Q: The target is an Arc family DNA-binding protein from Stenotrophomonas maltophilia.

Target sequence: MNDRHQTKPYPLRMSDELRARLEEEAKGMGRSLNAEILARLEASLTPVVERDFQKDFLGDMIFGSFQDEEDQALGDLDRTSVEGMVAWLRLVDAYREKRKQLESMVDEAWAIYQQEKADKEAAKKRKSTKATKVK

Starting minibinder: SRRNREQRARARRMSAAERRREIIRLAVRGFELLDEIGEAYERQGPAAAGTPKVLRELRDLNEAVGNIVFASLL

Structure prediction before any mutation:
């Protein structure tokens, strides 16, 4: 496999303005210009995640009690018998299906919330624009 | 706990459609609370971001969602 510190440098041409902006950002982050550029390139090649970090955090918090209940229910089953093992597998599938349903509901709630935020921001922008024009 | 038992009992009387709508409503409220926390952090710093009241509401919301989900699994 490639060792990253063994890779030959590639000469990259950029405008003075772009370089200055990246140098400012790098200073703010406490890292070299090269590290800043690499971080931004790596981020741009990462698949775009349409979900916000807040959505993922809320989803994980909401699933906490679901996970605890699943762990207890699975632990109560006797897996030393064939009947118990079959029941265990069926319950695993049932919990997986319910988790998919809950994830779908969280996705729908996120879309509703984002639309509500967009509507509020549009209303606030109209009020601010009116006040500026009057003055 | 007693509140959890009461919430599960109420959720068992709900239709599947009612449970779905209530979970979505609670999740929307959760996103609103997280946004309120972030705005308080930006305006007034970390000490303002997680008041005991807001954190308690998030916990109660999470428990309410779980109780609806568990009622539908039974």
């Amino acid at each position: 496999m490639n060792d990253r510190h063994q890779t030959k440098p590639y000469p990259l041409r950029m405008s003075d303005e772009l370089r200055a902006r990246l140098e400012e950002e790098a200073k703010g982050m406490g890292r070299s210009l090269n590290a800043e550029i690499l971080a931004r390139l790596e981020a741009s090649l990462t698949p775009v995640v349409e979900r916000d970090f807040q959505k993922d955090f809320l989803g994980d918090m909401i699933f906490g009690s679901f996970q605890d209940e699943e762990d207890q229910a699975l632990g109560d089953l006797d897996r030393t018998s064939v009947e118990g093992m079959v029941a265990w597998l069926r319950l695993v599938d049932a919990y997986r299906e319910k988790r998919k349903q809950l994830e779908s509901m969280v996705d729908e709630a996120w879309a509703i919330y984002q639309q509500e935020k967009a509507d509020k921001e549009a209303a606030k922008k109209r009020k601010s624009t009116k006040a500026t024009k009057v003055k | 706990s007693r509140r959890n038992r009461e919430q599960r009992a109420r959720a068992r009387r709900m239709s599947a459609a009612e449970r779905r709508r209530e979970i979505i409503r609670l999740a929307v409220r959760g996103f609103e609370l997280l946004d309120e926390i972030g705005e308080a952090y930006e305006r007034q710093g970390p000490a303002a971001a997680g008041t005991p009241k807001v954190l308690r509401e998030l916990r109660d919301l999470n428990e309410a969602v779980g109780n609806i989900v568990f009622a539908s699994l039974l």

A: All structures and binding effects here are predictions, and however plausible, none has been measured.

Q: What do V28P and F31W do in the binder's helix 2?

A: They are predicted to impair binding severely, leaving no reliable pose. In the template, V28 rests on target A109 and I112, while F31 contacts target K55, L58, A109, W110 and Y113. Proline may disrupt the helix and tryptophan may crowd the site, but their effects can't be separated.

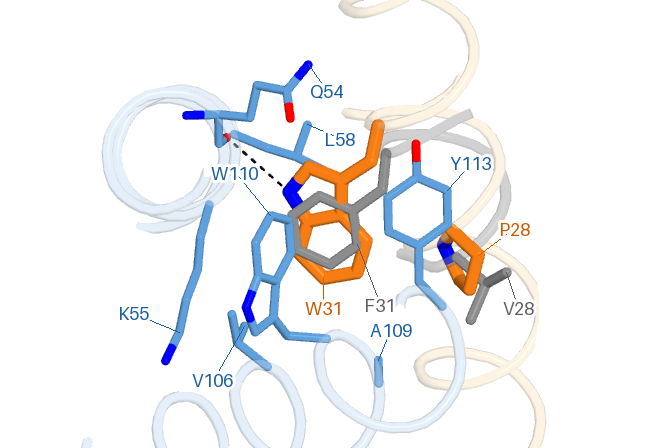
F31W and V28P near target L58, A109, W110 and Y113, with old side chains gray, new ones orange and target residues blue. Each close-up shows one of several predicted models, with close polar atoms joined by dashes; the text counts only contacts that most of the models share.

Q: What about I24R with F31Y, on the same helix?

A: This pair is computed to be highly unfavorable, and its placement is uncertain. I24 normally lies against target M105, E108 and A109. Arginine brings charge to that largely nonpolar patch, and tyrosine adds a hydroxyl that may be hard to bury.

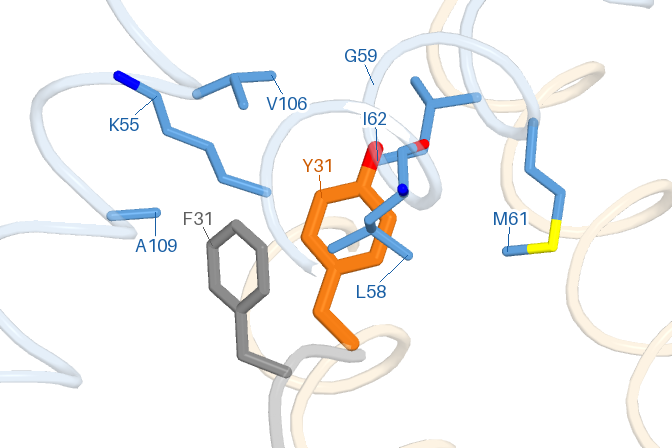
F31Y overlaid on the template's pose, near target K55, L58 and A109.

Q: And I24M with L58I, in helix 4?

A: The modelled interface deteriorates sharply, with no dependable pose. Binder L58 ordinarily meets target M61. Both mutations stay hydrophobic but alter branching, so shape may matter as well as polarity.

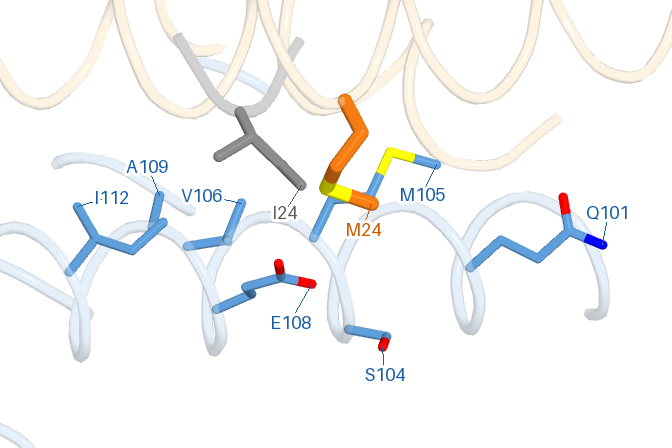
I24M placed on the template's pose, beside target M105, E108 and A109.

Q: How does I24H fare with F70R?

A: The combination is predicted to be very damaging. Binder F70, in helix 4, lies against target S65, F66 and E69 in the template. Both mutations make hydrophobic contacts polar, which could explain why the mutant finds no convincing position.

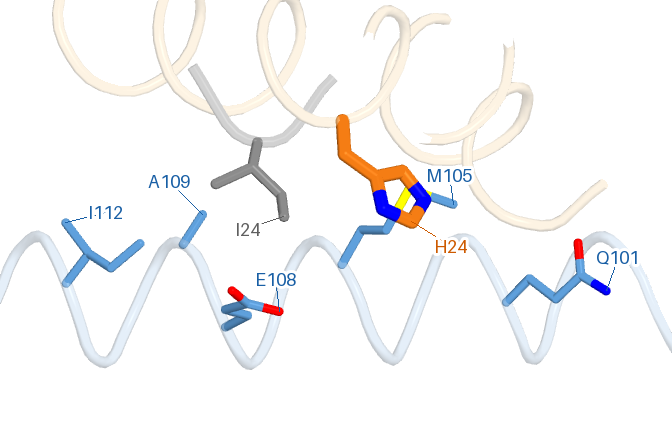
I24H superimposed on the template's pose, near target M105, A109 and I112.

Q: What happens with L58H and N62S in helix 4?

A: They are predicted to be tolerated, and the template stays. Binder residue 58 trades target M61 for F57 and D60. N62 hydrogen-bonds to the backbone of target M61 and I62, whereas the shorter serine only grazes the surface. Binder V65 also loses target I62, and binder F70 loses target F66. These contacts seem replaceable.

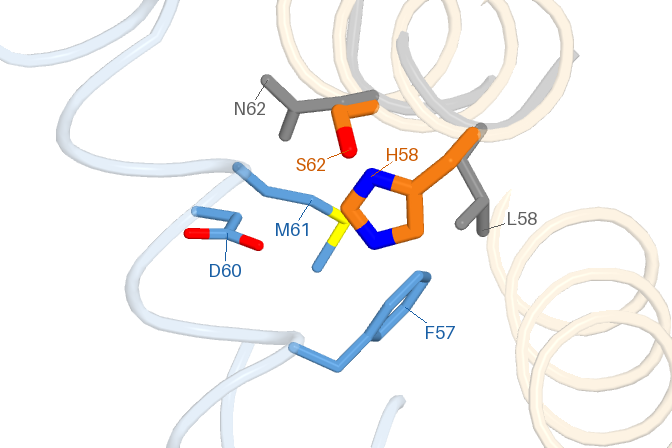
N62S and L58H by target F57, D60 and M61, with the old binder overlaid on the new pose.

Q: What of R20V and I24F in helix 2?

A: Predicted binding is heavily impaired, and no trustworthy pose emerges. Binder R20 leans on target M105 and forms a salt bridge with E108, which valine cannot do. A rigid ring may also fit poorly in place of I24.

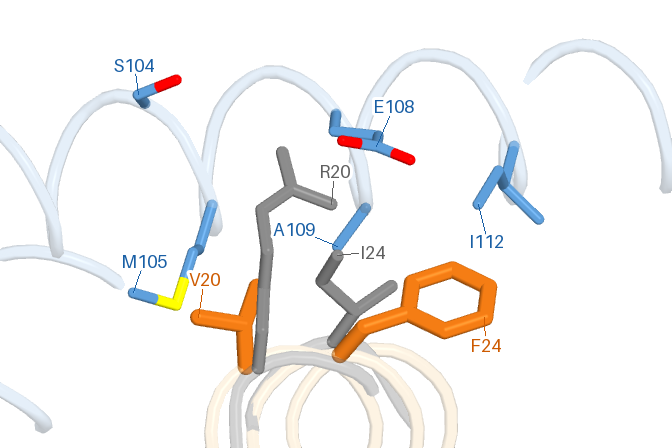
I24F and R20V overlaid on the template's pose, near target M105 and E108.

Q: And R20P with A27Q, on that helix too?

A: The modelled interface deteriorates. Binder A27 only brushes the target, while glutamine reaches target I62 and V106 and hydrogen-bonds to the V106 backbone. But P20 loses the salt bridge and most contact with target M105. That loss, or helix strain from proline, may outweigh the gain.

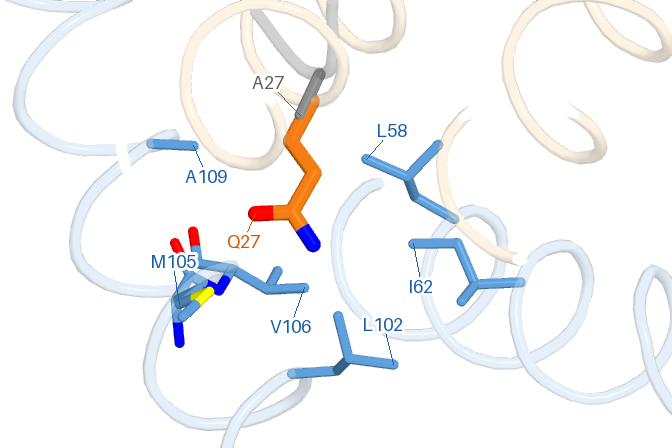
A27Q among target L58, I62, V106 and A109.

Q: How about F31Y with V69I, in helix 4?

A: This mutant is computed to be strongly unfavorable and has no settled pose. Binder V69 normally touches target F66, K98 and L102, and isoleucine adds just one carbon. A second setback involving F31Y casts suspicion on the hydroxyl, without isolating it.

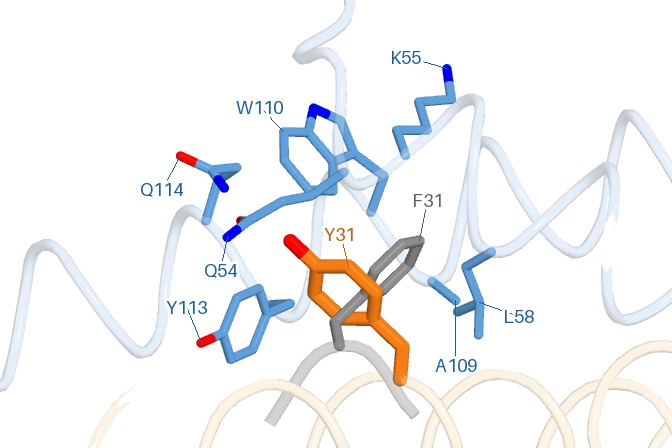
F31Y set onto the template's pose, near target L58, W110 and Y113.

Q: What do I24T and D35S do in helix 2?

A: They are predicted to be severely damaging, with no credible placement. Threonine keeps isoleucine's branching but offers less hydrophobic surface. Binder D35 hydrogen-bonds to target Y113, which serine may be too short to reach.

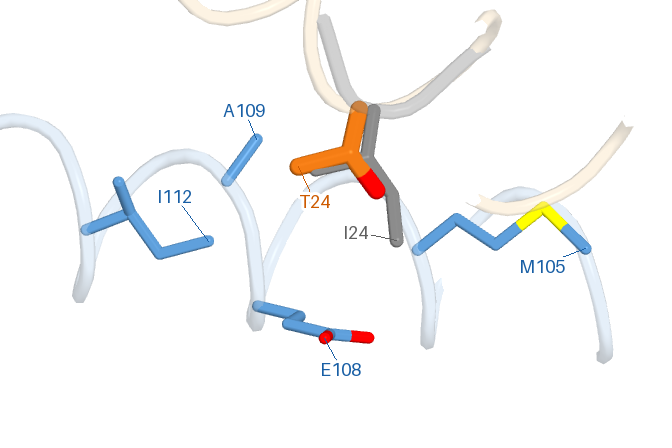
I24T beside target M105, E108, A109 and I112.

Q: What about G30S and L34M, also in helix 2?

A: The pair is predicted to improve binding and becomes the template. Serine settles against target L58, which glycine scarcely reaches, and may steady the helix. M34 retains leucine's contacts with target F57 and L58 and adds Q54. Farther off, binder F70 and L73 gain target Y95 and A94 respectively, though contacts with target F66 and E69 diminish. Either mutation could be responsible.

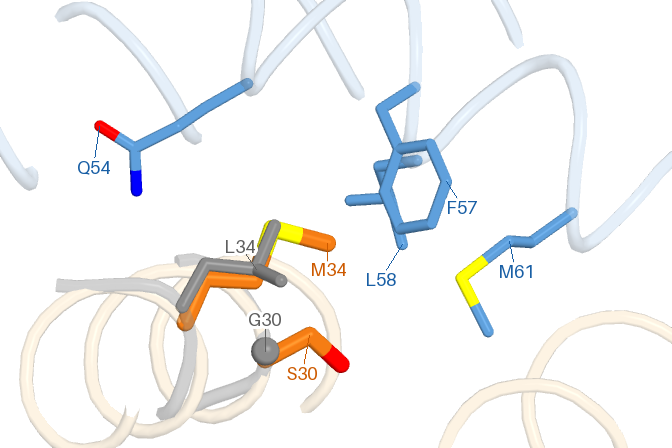
L34M and G30S with target Q54, F57, L58 and M61.

Q: From there, what do S30A and D35H do?

A: The modelled interface deteriorates greatly. Binder D35 now hydrogen-bonds to target Q54 and Y113 and pairs with K117. Histidine exchanges all this for a hydrogen bond to target E50 as the binder shifts. A30 hardly reaches target L58, and binder F31 loses target K55.

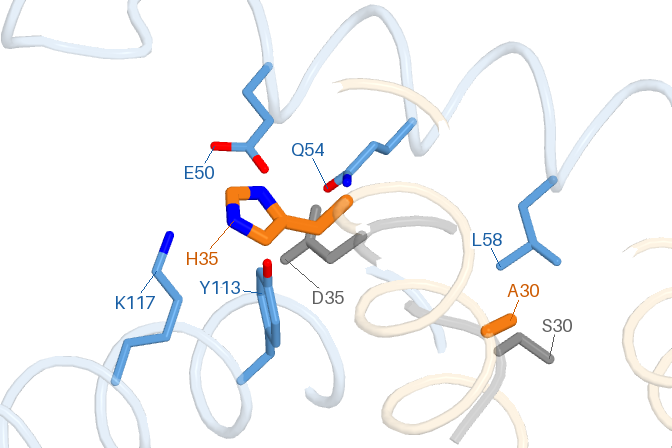
D35H and S30A near target E50, Q54, L58, Y113 and K117.

Q: And S30A with S72A, in helix 4?

A: This is computed to be very unfavorable. Locally little changes: A30 still meets target L58, and binder residue 72 still skims target K98. Some other contacts come and go, including the loss of binder D35's hydrogen bond to target Q54, but they don't clearly explain so large an effect.

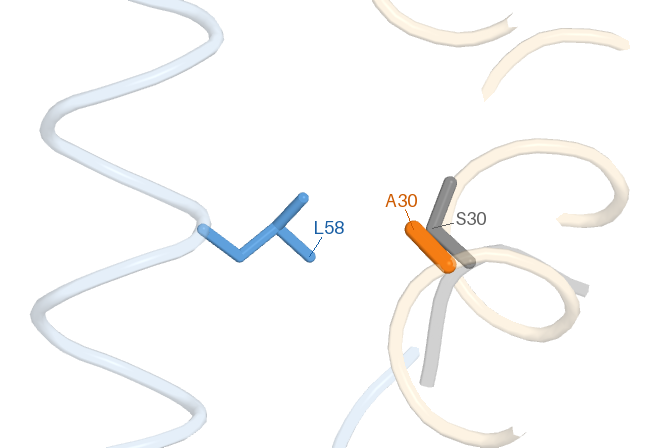
S30A next to target L58.

Q: What if D35H accompanies R29Y in helix 2?

A: Predicted binding is essentially unchanged, so the template stands. Neither arginine nor tyrosine at binder position 29 makes lasting target contact. H35 gives up aspartate's hydrogen bonds and salt bridge, apparently at little cost. That points toward S30A, shared by the previous two mutants, as their likelier problem.

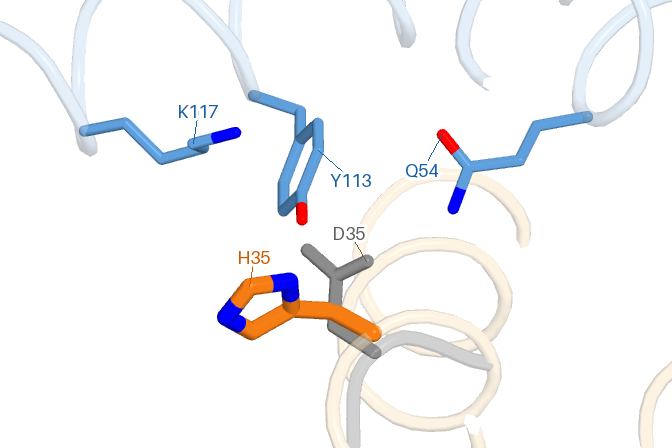
D35H near target Q54, Y113 and K117.

Q: What about reverting with M34L and adding E57L in helix 4?

A: This is predicted to be highly advantageous, and it becomes the template. L34 keeps target Q54 and F57 but leaves L58. Binder residue 57 has no stable target contact before or after. The binder shifts, however: its F31 backbone hydrogen-bonds to target Q54, and its L61 and V65 meet target M61, while its R8 loses a salt bridge to target E69. Leucine at 57 might act indirectly through the binder's own packing, though the mutation isn't isolated.

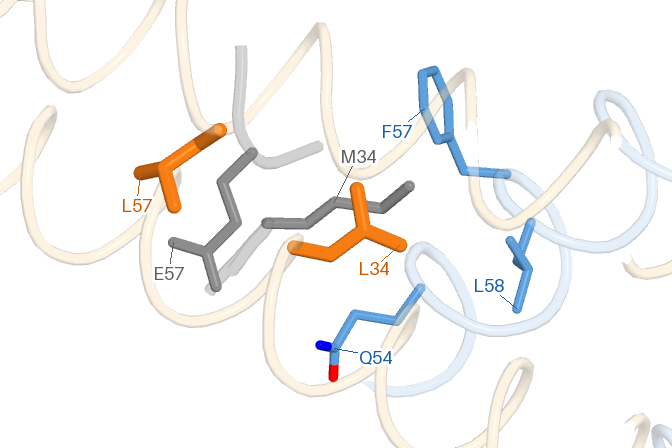
M34L and E57L near target Q54, F57 and L58, with the old binder superimposed on the new pose.

Q: How do E32I, in helix 2, and V69I fare?

A: Both together are predicted to be tolerated, and neither is kept. I32 still touches target Y113, and removing the negative charge near target E116 brings no evident gain. I69 retains valine's current partners, target I62, S65 and F66. This strengthens the earlier suspicion of F31Y, although the template differs.

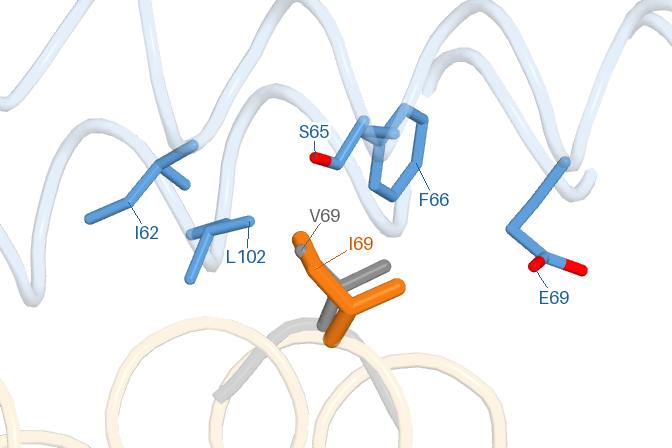
V69I against target I62, S65 and F66.

Q: And R20K with F31L?

A: The modelled interface holds about level, so the template remains. K20 keeps target M105 but loses the E108 salt bridge, which thus seems dispensable. L31 loses target K55 and A109, yet retains L58, W110, Y113 and the backbone hydrogen bond to Q54. An aromatic ring appears optional here.

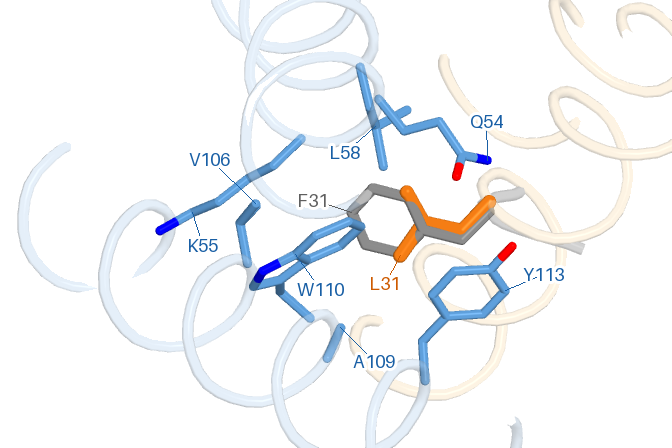
F31L among target Q54, L58, W110 and Y113.

Q: What do A27V and F31M do?

A: They are computed to be roughly neutral and aren't carried forward. V27 reaches target V106 and A109 more fully than alanine. M31 keeps target L58, A109, W110 and Y113 but loses K55 and Q54, including the hydrogen bond. A gain at one position might offset a loss at the other.

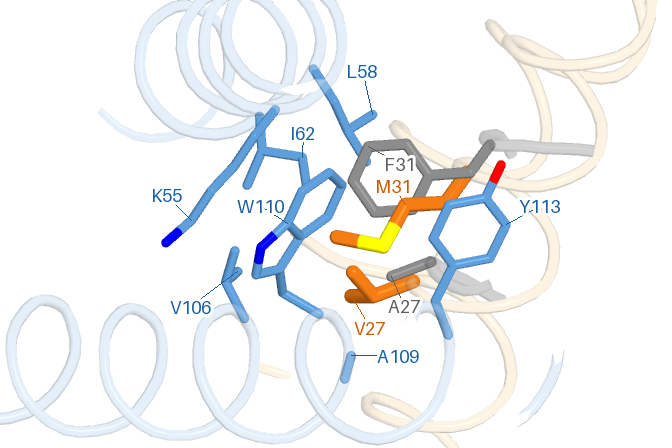
F31M and A27V near target L58, V106, A109, W110 and Y113.

Q: Which design is best overall?

A: The one carrying G30S and E57L, with L34 restored. Its modelled interface is confident and much improved over the start.

Final sequence: SRRNREQRARARRMSAAERRREIIRLAVRSFELLDEIGEAYERQGPAAAGTPKVLRLLRDLNEAVGNIVFASLL

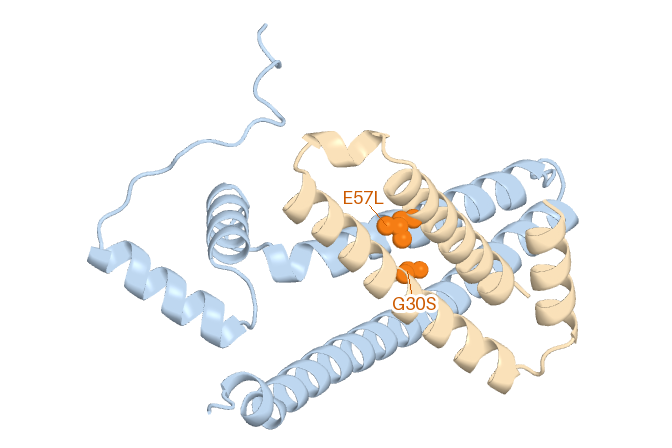
The whole final complex, with the target pale blue, the binder pale orange and side chains that differ from the start as orange spheres.

Q: What does this target want from a binder?

A: The predictions favor two largely hydrophobic helical faces. On binder helix 2, I23, I24 and V28 cover the target patch formed by M105, A109 and I112. Isoleucine is the safest choice at 24, since every replacement fares badly, albeit always alongside another mutation. Position 31 suits phenylalanine, leucine or methionine against target L58, W110 and Y113. Serine is preferred at 30, beside target L58, and leucine serves at 34, against target F57.

On binder helix 4, L61, V65, I68, V69 and L73 supply nonpolar side chains along target M61, I62, F66 and Y95. The best prediction also has leucine at binder position 57, outside the contact surface.

Charged contacts from binder positions 20 and 35 look less important than this packing. The predictions argue against proline in helix 2, tyrosine or tryptophan at 31, alanine at 30, and polar or reshaped side chains at 24.